The binder covers a surface of helices and loops on a VapC family toxin, part of a type II toxin-antitoxin system from Acetobacteraceae. All structures and binding changes here are computed predictions, not observations.

Target: MTPVVPDASVALAWYVEEPESTRAAQLQSGSVPLMAPTFLQVEVANAMAMHMRRRRPIPLDYPEAALRELRSGGIAWTPDSLLIDSAAAIARRHLHPVHDCLYLALARREEAMLATFDRRLAALAEALAIPLWSPDDVQETP

Starting minibinder: SFRAMLREMEKFFPELRRLVRAMKREGHSEEDIAHFARFNEKKMQIKIEQRIKDEEEAEELLRILGDEIEKIIAQ

Predicted complex (target, then binder):
């Protein structure tokens, strides 16, 4: 089964209600192998901190609980140091933020699909011939 | 499998109860608390429906889930 790399937009939707949360839950609940750069943990932590600043209706210790679940939820973690040279090359060539390119670098390295709700990142993945995950693809691999 | 899902639910319920109680202590409205609990219930419902193919087993797990969520919201 082809692995899937979720970016921060997908992972955040697992823990904070977003319009795409049902679709994100379909990925999380499936049997598809998940892998991610360790930077995903930093991005989710930052996003949770911003939700606390916006006074969203979540408990004060929820960011810690969410990160604990993320770390133990079965994602295969790849150190960012293994990805950064490739990510920087992508970022320079396509003028895209390097932190987003970590997900592309991993997906390409592992011949995985990318899962993202970010339209700009999705467009870049397509330009790089990196397949995009969708809920209809849970049962099939390319 | 059914047993693996039950084991996961046994970890899920105490954590959700703890979070809901924290929301109550922090003064969140009953509406916001219920919404938070139901968001987490929906995630578990999707997981059950995708992983449990036997209709009777899935229905039983969904019943257990619904009953516990109602208790968590009501205290």
């Amino acid at each position: 089964m082809t692995p899937v790399v979720p970016d921060a937009s997908v992972a955040l939707a697992w823990y904070v209600e977003e319009p795409e949360s049902t679709r994100a839950a379909q990925l999380q609940s499936g049997s598809v192998p998940l892998m991610a750069p360790t930077f995903l943990q930093v991005e989710v932590a930052n996003a949770m901190a911003m939700h606390m600043r916006r006074r969203r209706p979540i408990p004060l210790d929820y960011p810690e609980a969410a990160l604990r679940e993320l770390r133990s939820g079965g994602i295969a973690w790849t150190p960012d140091s293994l990805l950064i040279d490739s990510a920087a090359a992508i970022a320079r060539r396509h003028l895209h933020p390097v932190h987003d390119c970590l997900y592309l670098a991993l997906a390409r390295r592992e011949e995985a699909m990318l899962a993202t709700f970010d339209r700009r990142l999705a467009a870049l993945a397509e330009a790089l011939a990196i397949p995009l995950w969708s809920p209809d693809d849970v049962q099939e691999t390319p | 499998s059914f047993r693996a899902m039950l084991r996961e639910m046994e970890k899920f319920f105490p954590e959700l109860r703890r979070l809901v109680r924290a929301m109550k202590r922090e003064g969140h409205s009953e509406e916001d608390i219920a919404h938070f609990a139901r968001f987490n219930e929906k995630k578990m419902q999707i997981k059950i429906e995708q992983r449990i193919k036997d209709e009777e087993e899935a229905e039983e797990l969904l019943r257990i889930l619904g009953d516990e969520i109602e208790k968590i919201i009501a205290q």

Each candidate carries substitutions in the reference, the best binder so far. Residues belong to the binder unless assigned to the target.

## Candidate 1

Problem: Would Glu15→Tyr with Phe36→Tyr be expected to outcompete the reference?

Solution: No, plausibly it would lose badly. In the reference, Glu15 on the first helix pairs with target Arg68, and Phe36 on the second rests against target Ile58, Pro59 and Tyr62. The candidate cannot be placed reliably, so its contacts are unknown.

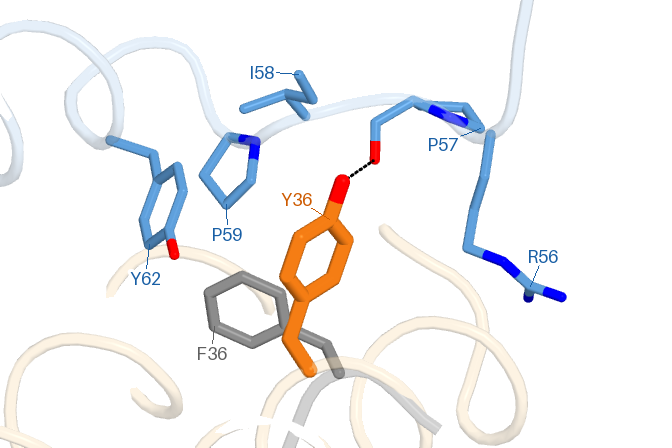
Phe36→Tyr near target Ile58, Pro59 and Tyr62, with the old side chain gray, the new orange and the target blue. In every panel, a dashed line is a polar contact in that particular model; the text goes by what most predictions agree on, which may be fewer bonds.

## Candidate 2

Problem: Which way does predicted binding move with Ala22→Gly, Asp32→Val, Phe39→Met and Arg51→Trp?

Solution: Sharply downward, with no dependable pose. Losing the Phe39 ring, which spans target Trp14 through Glu17 and Ser21, may matter, as may glycine's tendency to loosen helices.

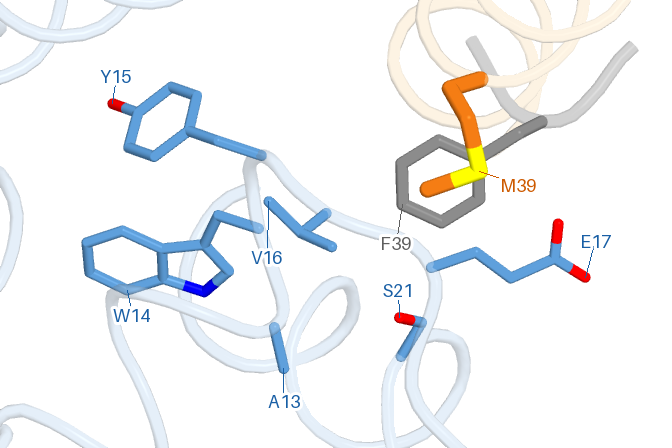
Phe39→Met near target Trp14, Tyr15, Val16 and Glu17.

## Candidate 3

Problem: Is the Leu19→Phe, Asn40→His candidate predicted to bind more strongly?

Solution: Yes, and it becomes the reference. Phe19 keeps leucine's contacts with target Pro59 and Tyr62 and adds Asp61 and Ala65. His40 packs against and hydrogen-bonds to target Tyr62, which asparagine only grazed. Together these apparently outweigh losing the Glu15 salt bridge.

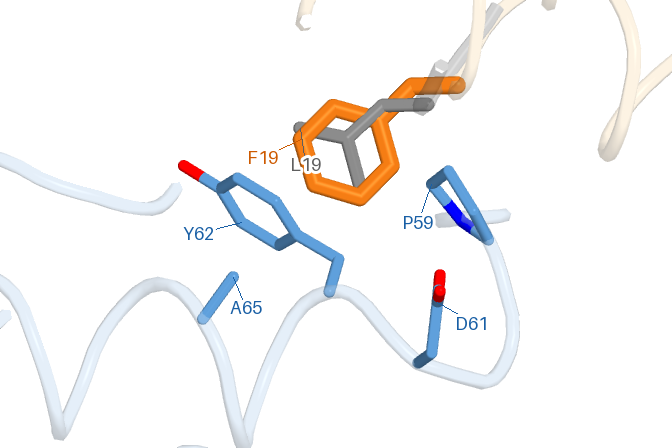
Leu19→Phe near target Pro59, Asp61, Tyr62 and Ala65.

## Candidate 4

Problem: Would Met23→Tyr with Phe36→Met be expected to outcompete the reference?

Solution: No, plausibly it would fall far behind. Both original side chains lie against target Pro59, so swapping their shapes may spoil a shared fit, though the pose is too uncertain to tell.

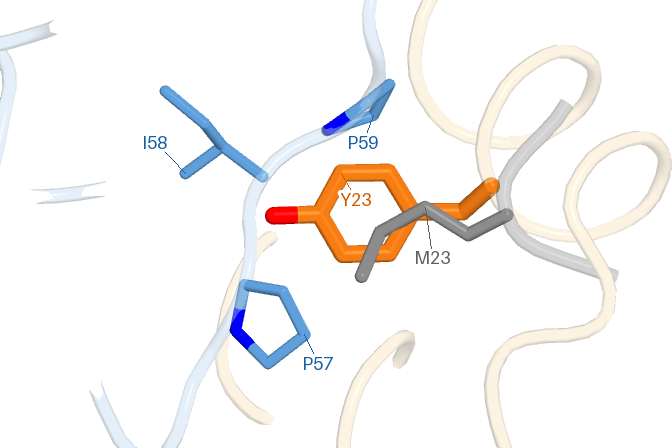
Met23→Tyr near target Pro57, Ile58 and Pro59.

## Candidate 5

Problem: Where do Arg18→Glu, His28→Lys, Phe39→Ala and Lys42→Arg send predicted binding?

Solution: Steeply downward, and no clear pose emerges. Arg18 pairs with target Asp61, which glutamate could repel, and alanine removes the Phe39 ring from target Tyr15 through Glu17. Either could contribute.

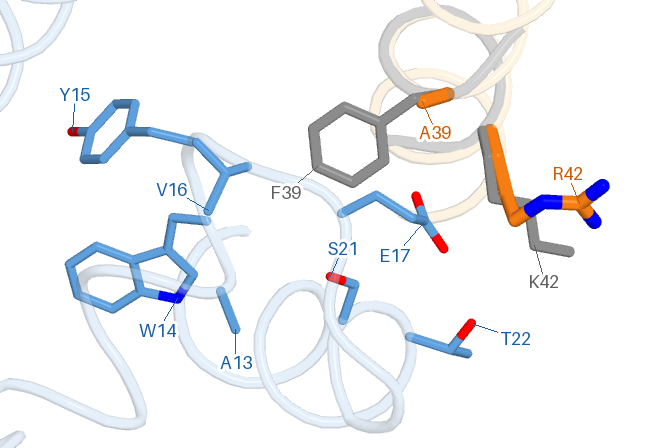
Phe39→Ala and Lys42→Arg near target Tyr15, Val16, Glu17 and Thr22.

## Candidate 6

Problem: Is the Phe36→Tyr, Arg51→Ala candidate predicted to bind more strongly?

Solution: No, it appears weaker. Tyr36 keeps target Ile58 and Pro59 but loses Tyr62, and the His40 hydrogen bond disappears, suggesting that the added hydroxyl fits poorly. Ala51 also gives up arginine's hydrogen bond to the target's Ser29 backbone.

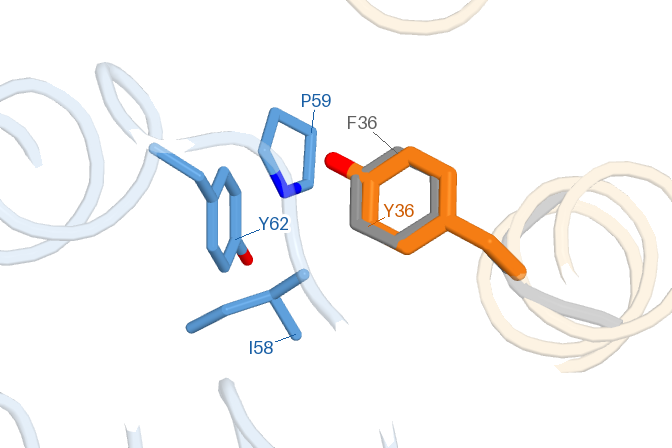
Phe36→Tyr near target Ile58, Pro59 and Tyr62.

## Candidate 7

Problem: Would Phe36→Ala with Arg51→Ala be expected to outcompete the reference?

Solution: No, plausibly it would lose heavily. Neither alanine holds the target, and the Arg18 salt bridge and His40 hydrogen bond vanish. Only position 36 differs from the previous candidate, so the deeper drop points to the missing ring.

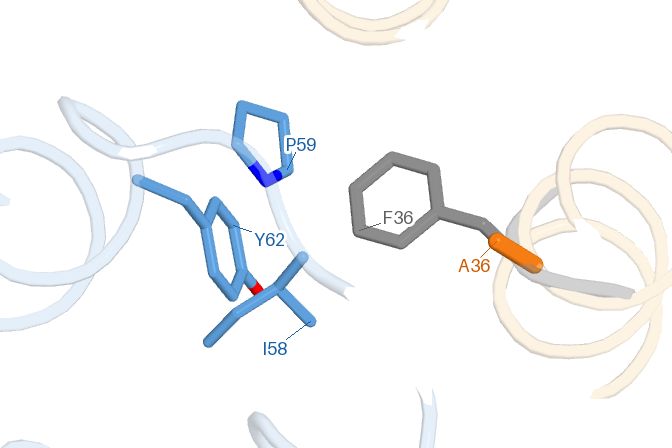
Phe36→Ala near target Ile58, Pro59 and Tyr62.

## Candidate 8

Problem: Which way does predicted binding move with Glu26→Leu and His28→Ser?

Solution: Downward. Leucine cannot reproduce glutamate's hydrogen bond to the target's Leu60 backbone. In the binder's loop, Ser28 only brushes target Pro57, which histidine packed against, and Asp32 loses that proline too.

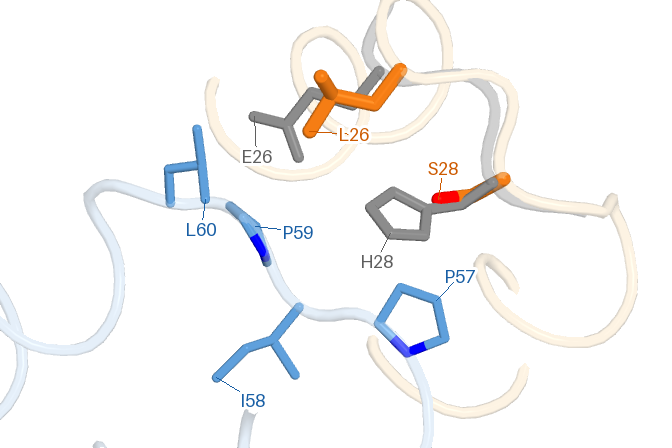
Glu26→Leu and His28→Ser near target Pro57 and Leu60.

## Candidate 9

Problem: Is the Glu15→Arg, Ile46→Leu candidate predicted to bind more strongly?

Solution: No, it appears to bind more weakly. Position 15 is marginal before and after. Ile46 sits against target Thr22, Ala25 and Gln26, whereas leucine only skims that helix, perhaps because it branches farther from the backbone.

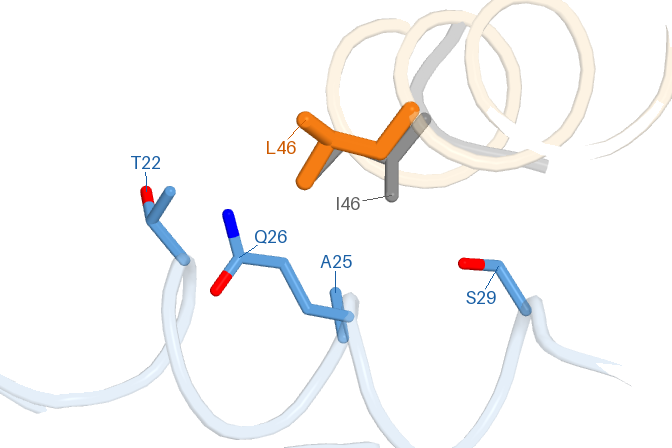
Ile46→Leu near target Thr22, Ala25 and Gln26.

## Candidate 10

Problem: Would His35→Arg with Lys42→Met be expected to outcompete the reference?

Solution: Yes, plausibly it would, and both substitutions carry forward. Arg35 trades histidine's hydrogen bonds to target Glu17 and Arg56 for a salt bridge with Glu17. Uncharged Met42 settles against target Ser21 and Thr22, where lysine made little contact. Either may supply the gain.

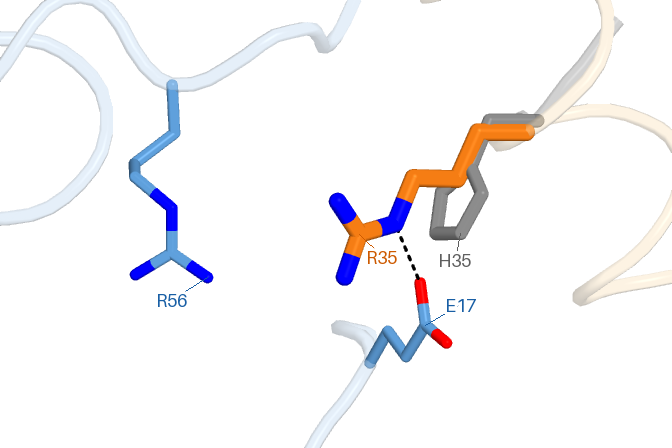
His35→Arg near target Glu17 and Arg56.

## Candidate 11

Problem: Where do Glu26→Ala and Phe36→Leu send predicted binding?

Solution: Downward. Ala26 loses target Pro59 and Leu60, including the backbone hydrogen bond. Leu36 keeps target Pro59 and Tyr62 but misses Ile58, suggesting that a smaller hydrophobic group only partly replaces the ring.

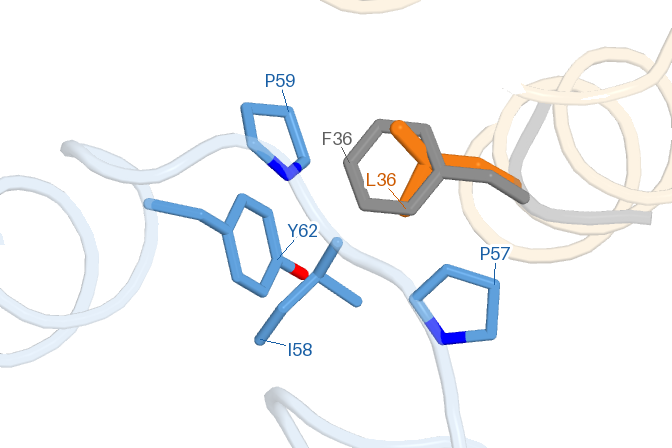
Phe36→Leu near target Ile58, Pro59 and Tyr62.

## Candidate 12

Problem: Is the Phe19→Tyr, Ile46→Leu candidate predicted to bind more strongly?

Solution: No, it appears weaker. Tyr19 loses target Asp61 and Ala65, and Leu46 loses target Thr22. Leu46 also features in an earlier decline, so the hydroxyl cannot be blamed alone.

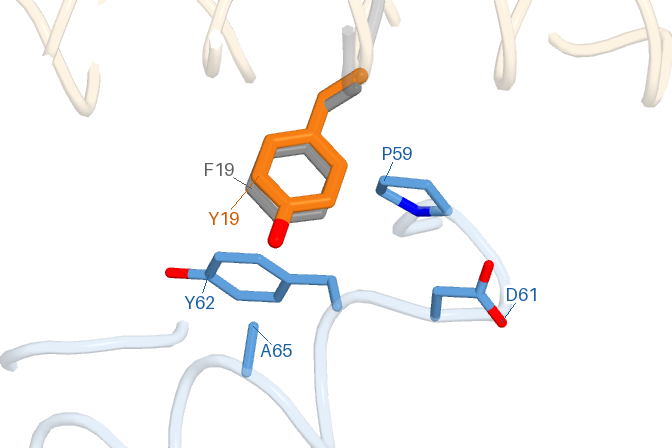
Phe19→Tyr near target Pro59, Asp61, Tyr62 and Ala65.

## Candidate 13

Problem: Would Ala22→Gly with Phe39→Tyr be expected to outcompete the reference?

Solution: No, plausibly it would lose by a wide margin. Tyr39 gains hydrogen bonds to the target backbone at Ala13, Trp14 and Tyr15, but stops packing against Trp14. Gly22 and Glu26 lose touch with target Pro59. These contacts hardly explain so large a drop; glycine may destabilize the helix.

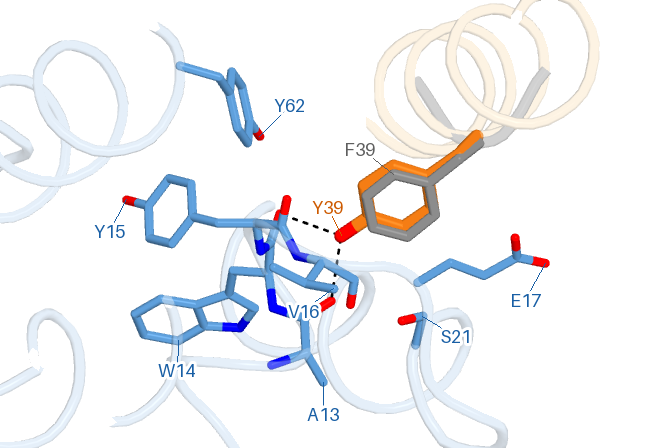
Phe39→Tyr near target Ala13, Trp14 and Tyr15.

## Candidate 14

Problem: Which way does predicted binding move with Phe36→Met and Lys43→Glu?

Solution: Far downward, leaving no trustworthy pose. The Phe36 ring is gone again, and glutamate cannot donate the hydrogen bond that Lys43 offers the target's Trp14 backbone.

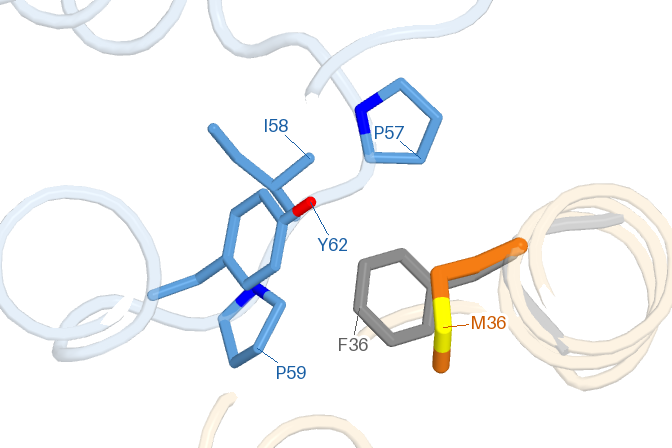
Phe36→Met, laid onto the reference pose, near target Ile58, Pro59 and Tyr62.

## Candidate 15

Problem: Is a candidate with Glu8→Thr, Phe19→Trp, Ile46→Val and Arg51→Lys predicted to bind more strongly?

Solution: Yes, and it becomes the reference. Trp19 meets the same four target residues as phenylalanine, perhaps covering them more fully. Val46 keeps target Ala25 and Gln26, while position 8 remains off the interface. The Arg18 salt bridge and the hydrogen bond from position 51 disappear, so the contacts alone leave the gain unexplained.

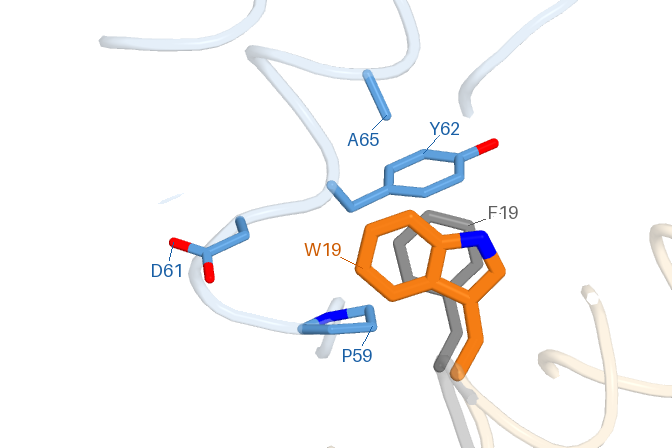
Phe19→Trp near target Pro59, Asp61, Tyr62 and Ala65.

## Candidate 16

Problem: Would Phe39→Ile with Lys43→Tyr be expected to outcompete the reference?

Solution: No, plausibly it would do much worse. Both original residues engage target Trp14, one by packing and one by hydrogen bonding. Replacing them may unseat this region, but no reliable pose shows how.

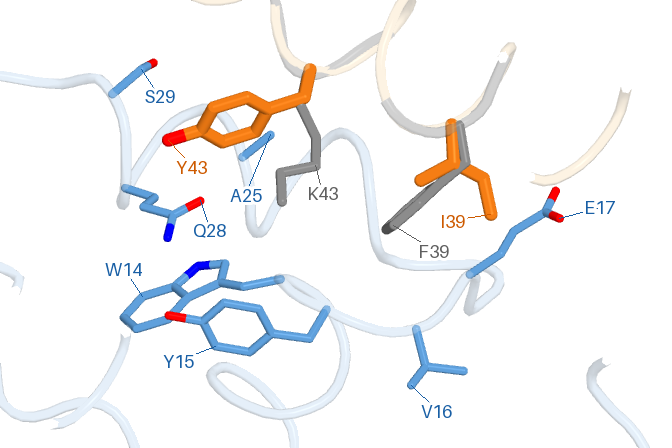
Phe39→Ile and Lys43→Tyr, laid onto the reference pose, near target Trp14 through Glu17.

## Candidate 17

Problem: Where do Met23→Ala and Glu26→Pro send predicted binding?

Solution: Sharply downward, with the pose unresolved. Alanine shortens a side chain that leans on target Pro59. Proline cannot make glutamate's bond to the target's Leu60 backbone and may distort the first helix.

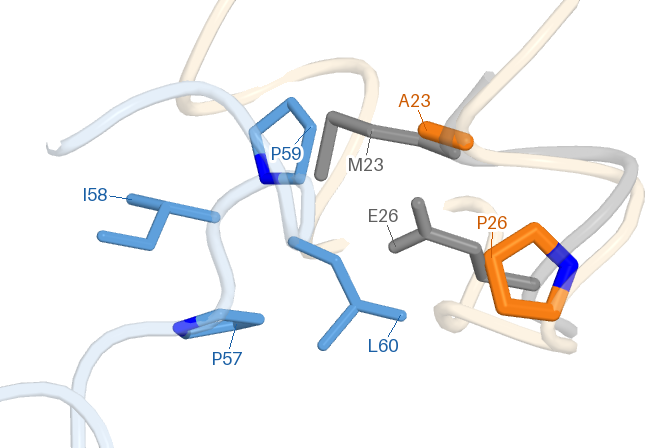
Met23→Ala and Glu26→Pro, laid onto the reference pose, near target Pro59 and Leu60.

## What the predictions favor

Candidate 15 is the best overall, with a confidently modelled interface and far stronger predicted binding than the starting design.

Final sequence: SFRAMLRTMEKFFPELRRWVRAMKREGHSEEDIARFARFHEMKMQVKIEQKIKDEEEAEELLRILGDEIEKIIAQ

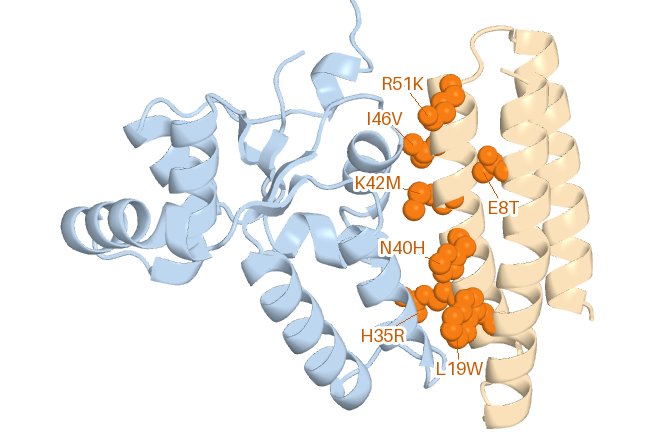
The final complex, target pale blue and binder pale orange, with side chains changed from the start as orange spheres.

Because substitutions come in groups, individual preferences remain inferences. Around target Pro57 through Ala65, the predictions favor a large aromatic at binder position 19, tryptophan or phenylalanine, alongside Met23 and Phe36. His40 hydrogen-bonds to target Tyr62, Glu26 to the target's Leu60 backbone, and His28 covers target Pro57.

Along target Trp14 through Glu17, they favor Phe39 for packing, Lys43 as a hydrogen-bond donor and Arg35 for a salt bridge. The target's Ser21 to Ser29 helix suits Met42 and a beta-branched valine or isoleucine at 46, with the untested Lys47 and Gln50 covering its end. Salt bridges from binder positions 15 and 18 appear dispensable.

The predictions argue against replacing Phe36 or Phe39, even with tyrosine, removing Glu26, placing tyrosine at 19 or leucine at 46, and putting glycine or proline into the first helix.